Substitutions in a minibinder against an HTH merR-type domain-containing protein from Hyphomicrobiales

Target sequence: MFDTKEFSRLAGISSAAVQTWTKAGWICPRQTRSGQRFSTIDLARVRLILDLRGSMGVNDEGISIILHLIDQIYALRSALHVVSTMAIRNGSDGRNITVAAFKPEWVERHRRKAAYGR

Starting binder sequence: MSEKEKALELIEQLQKLTDGLEKFVYRMAKGGSKSGEEFKEEIKEFKKEQKKVEKELEELLNQ

The predicted pose of the binder on its target:
Amino acid sequence: MFDTKEFSRLAGISSAAVQTWTKAGWICPRQTRSGQRFSTIDLARVRLILDLRGSMGVNDEGISIILHLIDQIYALRSALHVVSTMAIRNGSDGRNITVAAFKPEWVERHRRKAAYGR
Amino acid sequence: MSEKEKALELIEQLQKLTDGLEKFVYRMAKGGSKSGEEFKEEIKEFKKEQKKVEKELEELLNQ
Repeated sequence: MFDTKEFSRLAGISSAAVQTWTKAGWICPRQTRSGQRFSTIDLARVRLILDLRGSMGVNDEGISIILHLIDQIYALRSALHVVSTMAIRNGSDGRNITVAAFKPEWVERHRRKAAYGR
Repeated sequence: MSEKEKALELIEQLQKLTDGLEKFVYRMAKGGSKSGEEFKEEIKEFKKEQKKVEKELEELLNQ
């Protein structure tokens, strides 16, 4: 885990950009008692943002949309894993593990309707 | 239709939707700074398909 200064240096972006992208939801650090903590997942996300903006020439509106869609792709892949496990194993353990580890928007919506709020 | 057969159909729909969305993201990234209207319409179509799949998934899980 990295603090803001270490992350800014490793990612190659200014501390101001770190703040701006965190507020925009483009990177999602953990909030701890010691402040914001960034991981290698956040470094990979910065690399993607820089590639989109630089070599691919995507504007900030497009970057925001692409990052959201990538999160949705990940959520759909998790749902695919859950349903595939149900179809093959005939057991419940695979469903619970996947759902507990990742909560995509439509899976959370289902959980809210079925039993639990946010 | 059996619960297993319903799940297999949903797997196929999820796979098609996921693959389509991945190809769309790739096209957006390769297109650079384009007009937002083209992307907005395709995003609306994906959201519509996603809602349909979400409804079917809810039905499967609520059996």

All structures and binding effects described here come from computation rather than measurement.

1. The first design introduces S33->F/L60->M into the starting binder. S33, in the loop between the binder's two helices, forms a backbone hydrogen bond with target G57, and L60 in helix 2 contacts target M86. Predicted engagement of the target wanes. No reliable bound arrangement emerges, so neither substitution can be singled out, and the starting binder remains the current lead.

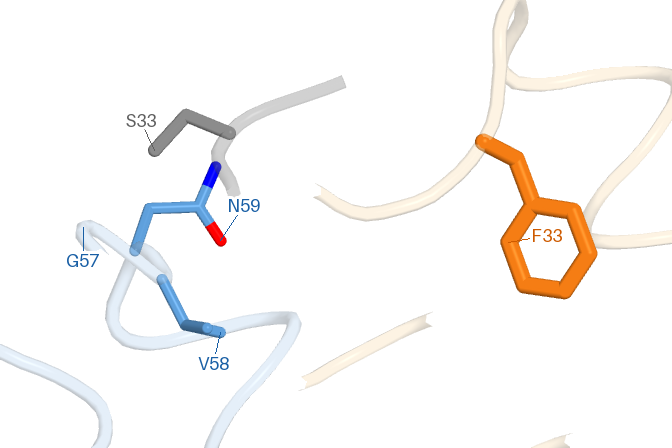
S33->F is overlaid on the earlier pose near target G57, V58 and N59, with the old side chain gray, the new one orange and target residues blue. Here and below, any dashes link polar atoms that lie close in one sampled model; the text follows the consensus of the predictions, so the two can differ.

2. K47->N replaces a helix 2 lysine that has no persistent target contact. The variant is predicted to engage the target more strongly than the current lead does. N47 hydrogen-bonds to target Q72, and binder L61 gains contact with target V82. The short, neutral amide probably makes a better partner for glutamine than the long, flexible lysine. N47 is carried forward.

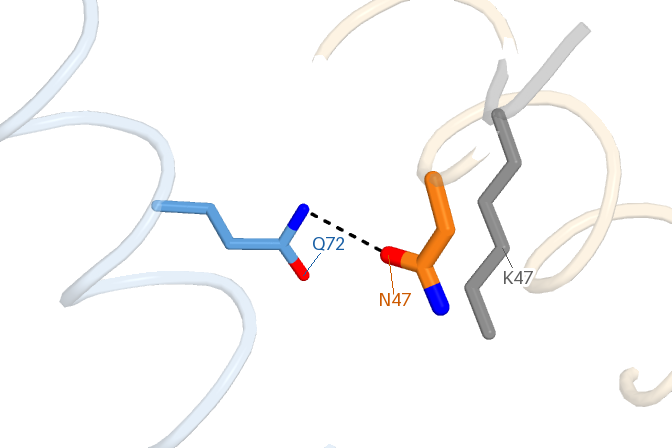
K47->N is shown with target Q72.

3. I11->H/V25->F/I43->N alters hydrophobic residues on both helices. In helix 1, I11 rests against target L80 and V83, and V25 against target L69; I43 in helix 2 grazes target I65. The modelled effect on binding is strongly detrimental, and the binder cannot be placed with certainty. Added polarity or bulk may disrupt these nonpolar contacts, although the individual contributions are unresolved.

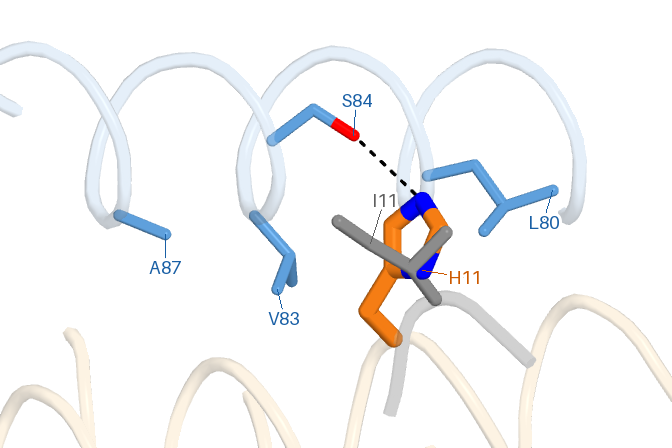
I11->H is shown with target L80, V83, S84 and A87.

4. I11->V/N47->L/Q50->Y changes the isoleucine facing target L80 and V83 and the helix 2 amides that hydrogen-bond to target Q72. Q50 also lies against that residue and target L76. Predicted affinity turns out much lower, with no dependable model of the complex. Valine offers less hydrophobic surface and leucine has no side-chain hydrogen-bonding group, so either could contribute.

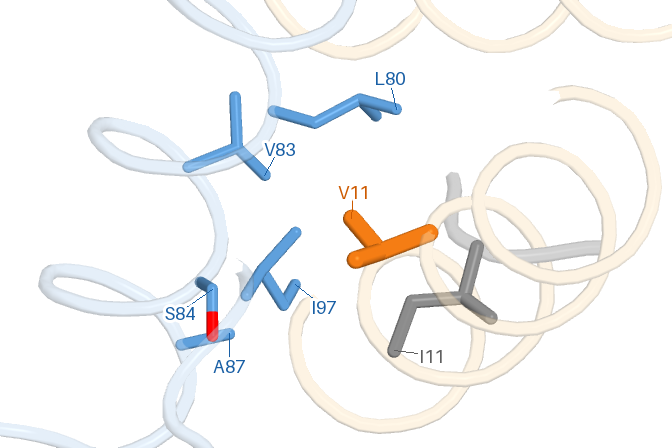
I11->V is shown with target L80, V83, S84, A87 and I97.

5. E22->D/N47->L/Q50->Y pairs the same changes opposite target Q72 and L76 with one in helix 1, where E22 touches target I73 and forms a salt bridge with target R77. The prediction is that binding is down, and the bound position is again uncertain. Aspartate keeps the charge but may lack the reach; the helix 2 substitutions could equally be responsible.

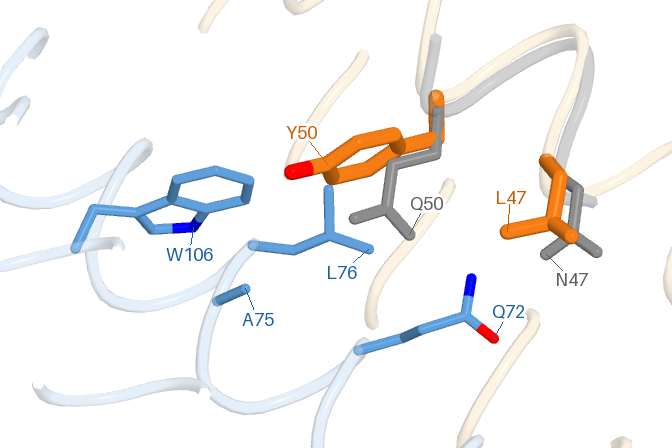
Q50->Y and N47->L are overlaid on the earlier pose near target Q72, A75, L76 and W106.

6. L8->E/D19->N/F24->L modifies helix 1, where L8 and D19 make no lasting target contact and F24 meets target L69. Computed engagement intensifies greatly. L24 still meets target L69, while E8 and N19 have no steady partners. Binder K34 gains contact with target G57, and binder L57 and L61 lose target A79 and V82, respectively. Leucine may fit more comfortably than the aromatic ring, but the contacts do not explain so large a gain. All three substitutions enter the current lead.

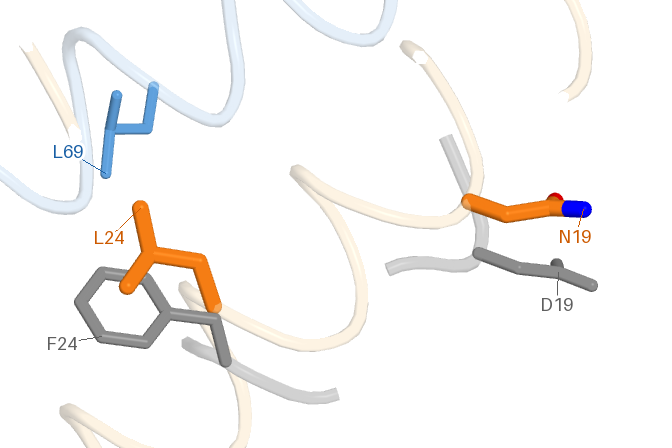
F24->L and D19->N are shown with target L69.

7. L10->M/V25->L lengthens two helix 1 side chains: L10 only brushes target V83, and V25 contacts target L69. The variant is expected to bind far less strongly than the current lead. M10 settles against target V83, and L25 exchanges target L69 for I66, I70 and I73. Binder K40 gains a salt bridge to target E61 and binder L57 regains target A79, while binder K34 loses target G57. The added contacts leave the decline unexplained, though larger side chains may strain the fit.

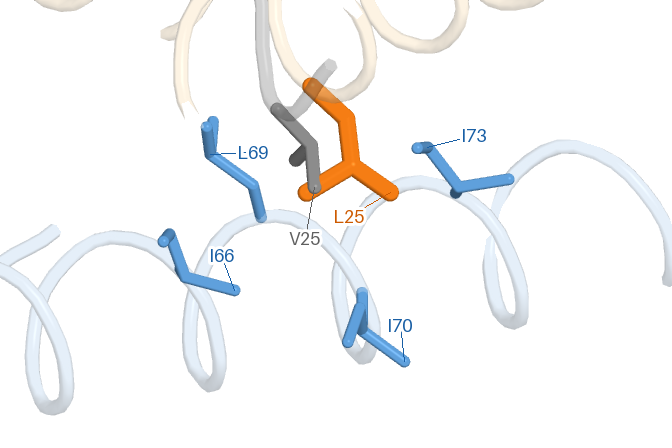
V25->L is shown with target I66, L69, I70 and I73.

8. T18->V/Q50->Y replaces a helix 1 threonine in marginal contact with target I73, L76 and R77, and the glutamine that hydrogen-bonds to target Q72 and touches L76. The predicted effect is essentially neutral. V18 sits against target L76 and R77, Y50 lies against target Q72 and L76, and the binder K34 contact with target G57 disappears. New packing may offset the lost hydrogen bond. The current lead is unchanged.

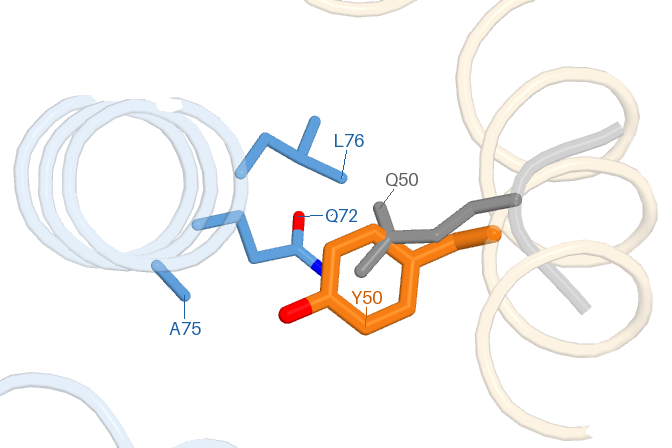
Q50->Y is shown with target Q72, A75 and L76.

9. T18->S/L21->Q changes the same threonine and, a helical turn away, the leucine resting on target I73. Modelled affinity turns out higher. S18 contacts target L76 and R77, while Q21 touches target L69 and I73 and hydrogen-bonds to Q72. Binder N19 gains a hydrogen bond to target R77, binder S35 reaches target E61, and binder I43 moves from target L69 to I65. Binder E22 loses target I73, and binder Q50 loses a hydrogen bond to target Q72. Glutamine plausibly suits this mixed surface by combining a nonpolar stem with a polar tip, although serine may share the credit. Both are retained.

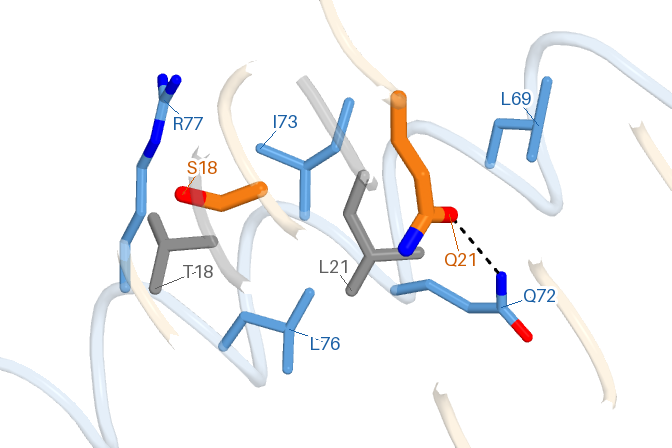
L21->Q and T18->S are shown with target L69, Q72, I73, L76 and R77.

10. M1->P/Q50->Y alters the binder's first residue, which has no stable target contact, and Q50, which now hydrogen-bonds to the backbone of target Q72 and touches Q72 and L76. By the calculation, binding is up. P1 has no steady partner, and Y50 lies against target Q72 and L76. Binder S33 gains a backbone hydrogen bond to target N59, while binder S35, N47 and L61 lose their links to target E61, Q72 and F102, respectively. Tyrosine may fit better now that binder Q21 supplies a hydrogen bond to target Q72, but a contribution from proline cannot be excluded. This design becomes the current lead.

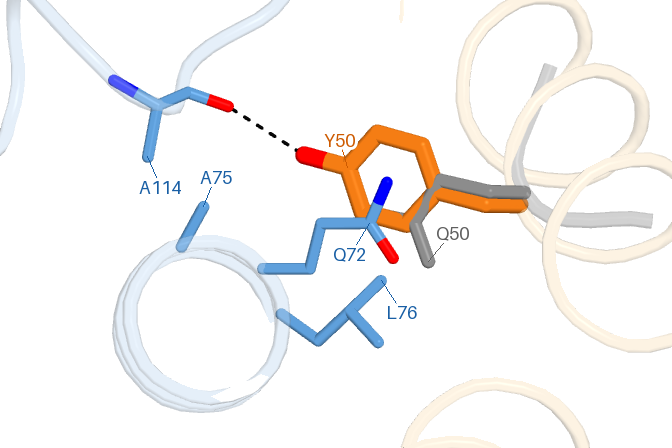
Q50->Y is shown with target Q72, A75, L76 and A114.

11. Q15->E places a charge on a helix 1 residue that contacts target L80. Predicted engagement persists about unchanged. E15 keeps the contact, which presumably depends on the aliphatic stem common to both residues. The substitution is not retained.

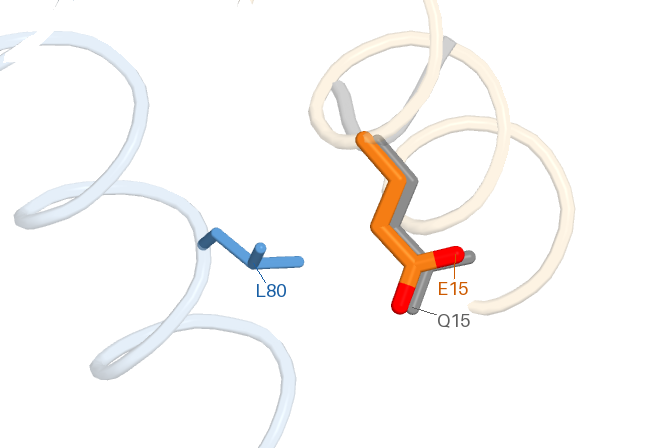
Q15->E is shown near target L80, with the earlier binder overlaid on the new pose.

12. Q21->W/E58->F/L61->F introduces aromatic rings on both helices. Q21 touches target L69 and I73 and hydrogen-bonds to Q72; in helix 2, E58 has no consistent partner and L61 contacts target M86. The variant is predicted to engage the target far less strongly than the current lead, and no trustworthy pose results. Crowding and loss of the glutamine amide are both plausible causes.

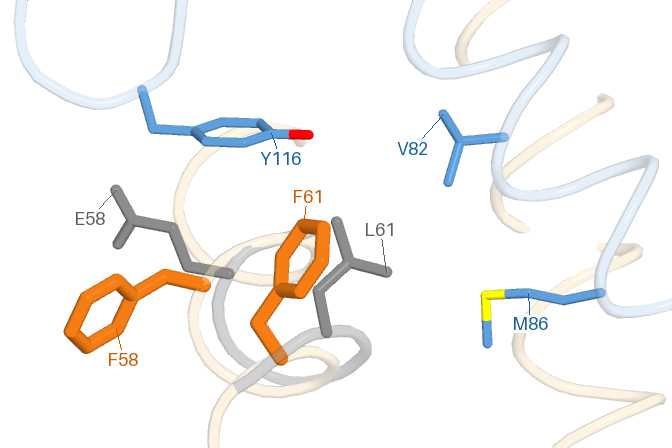
L61->F and E58->F are overlaid on the earlier pose near target V82, M86 and Y116.

13. I11->A shortens the side chain that covers target L80, V83 and S84. The computed effect is detrimental. A11 only skims those residues, binder Q21 loses target L69, and binder S33 loses its hydrogen bond to target N59. This isolated change suggests that the site needs the hydrophobic volume of isoleucine, consistent with designs 3 and 4. I11 stays.

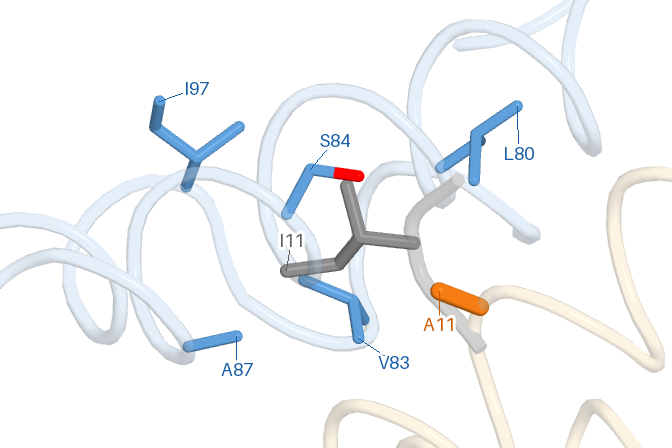
I11->A is shown with target L80, V83, S84, A87 and I97.

14. E3->K/Q15->E reverses the charge of an early helix 1 residue with no regular target contact and again replaces the glutamine beside target L80. Expected affinity turns out much lower. K3 grazes target M86, E15 keeps target L80, and the hydrogen bond from binder S33 to target N59 is lost. Because Q15->E alone is neutral in the same background, E3->K is implicated, alone or in combination. A positive charge near the helix N-terminus may be destabilizing, but the contacts offer little explanation.

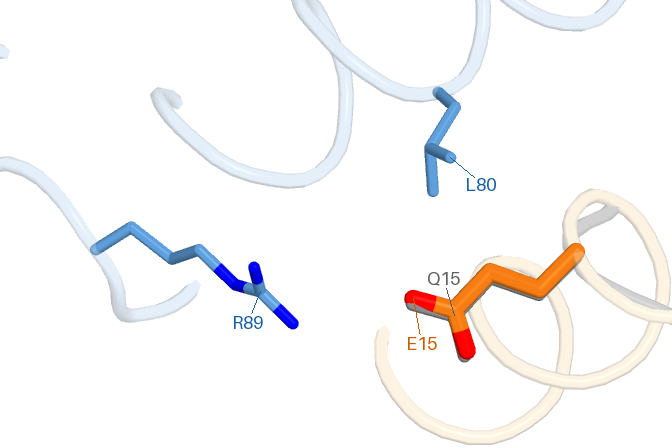
Q15->E is shown near target L80 and R89, with the earlier binder overlaid on the new pose.

15. Q21->L/L24->I restores leucine at the position that hydrogen-bonds to target Q72 and touches L69 and I73, and swaps the nearby leucine, also facing target L69, for its isomer. In the model, binding is sharply down. The binder shifts: L21 contacts target L69, I70 and I73 without the hydrogen bond, and I24 scarcely reaches target L69. Binder S18 loses target L76 and R77, and binder N19 loses its bond to target R77. The missing amide, the altered branching or both may put helix 1 out of register.

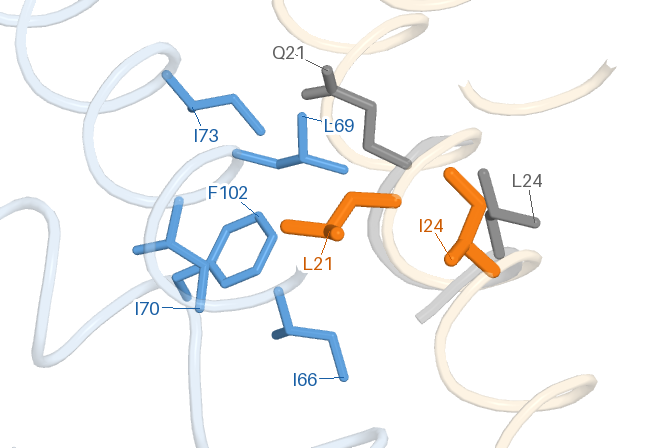
Q21->L and L24->I are shown near target I66, L69, I70, I73 and F102, with the earlier binder overlaid on the new pose.

16. E22->D/S33->D/L60->I changes the salt-bridge partner of target R77, the loop serine whose backbone bonds to target G57 and N59, and the leucine against target V83 and M86. Predicted engagement wanes steeply, leaving the binder's placement unresolved. Each position also changes in design 1 or 5, both computed to bind less well, but none is tested alone.

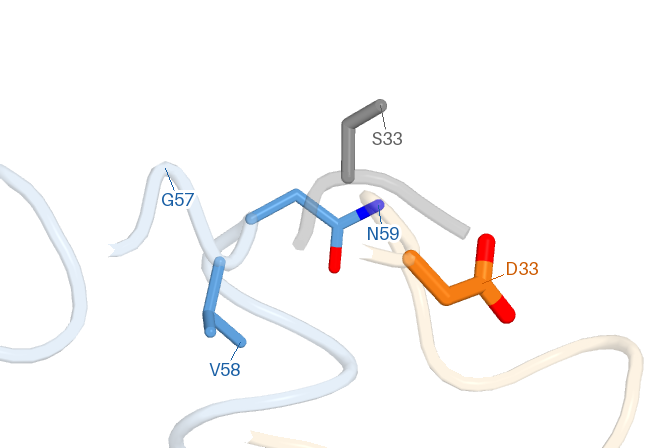
S33->D is overlaid on the earlier pose near target G57, V58 and N59.

17. L10->F/I11->V/V25->G reshapes helix 1, where L10 brushes target V83, I11 covers target L80, V83 and S84, and V25 contacts target L69 and I70. The variant is modelled to bind far less strongly than the current lead and has no well-defined bound position. Valine and glycine remove hydrophobic surface, glycine tends to weaken helices, and phenylalanine may crowd its neighbors; any of these could contribute.

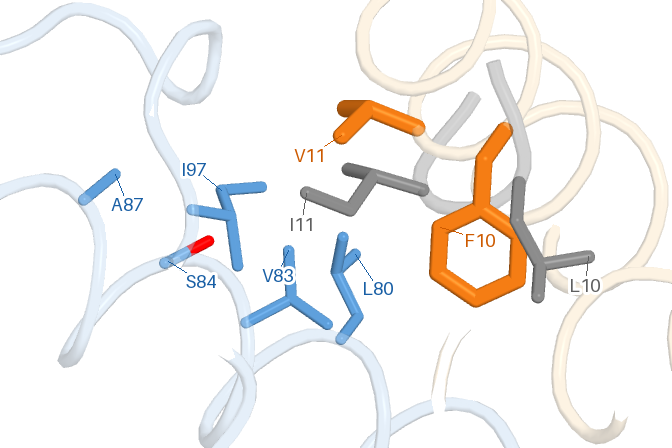
I11->V and L10->F are shown with target L80, V83, S84, A87 and I97.

The best design overall is design 10, carrying M1->P/L8->E/T18->S/D19->N/L21->Q/F24->L/K47->N/Q50->Y. It is predicted to bind far better than the starting binder, and its interface is modelled with confidence.

Final binder sequence: PSEKEKAEELIEQLQKLSNGQEKLVYRMAKGGSKSGEEFKEEIKEFNKEYKKVEKELEELLNQ

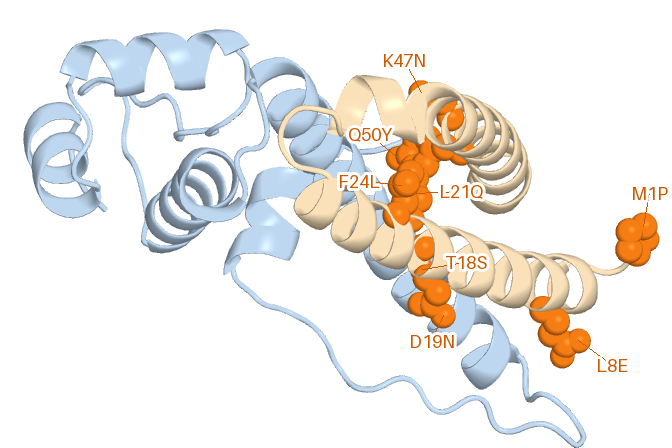
The final complex is shown with the target pale blue, the binder pale orange and side chains that differ from the start as orange spheres.

The predictions favor a binder that covers the target's hydrophobic helical surface, from I65 to M86, with mostly medium-sized nonpolar side chains. In binder helix 1, I11 covers target L80 and V83, L14 and L17 meet target L76, L24 and V25 meet target L69, and M28 meets target I65 and I66. In binder helix 2, I43 contacts target I65, Y50 target Q72 and L76, L57 target A79, and L60 and L61 target M86. Binder position 15 accepts glutamine or glutamate.

The favored polar contacts come from an amide at binder position 21 for target Q72, from binder S18, N19 and E22 around target R77, and from the binder S33 backbone for target G57 and N59. Asparagine is preferred to lysine at binder position 47, although its hydrogen bond does not persist in the final design.

The predictions argue most directly against shrinking binder I11 and against lysine at binder position 3. With less certainty, because these changes come in combinations, they also disfavor enlarging binder L10 or V25, removing the Q21 amide, shortening E22 and replacing S33. Added bulk or extra contacts do not by themselves improve predicted binding.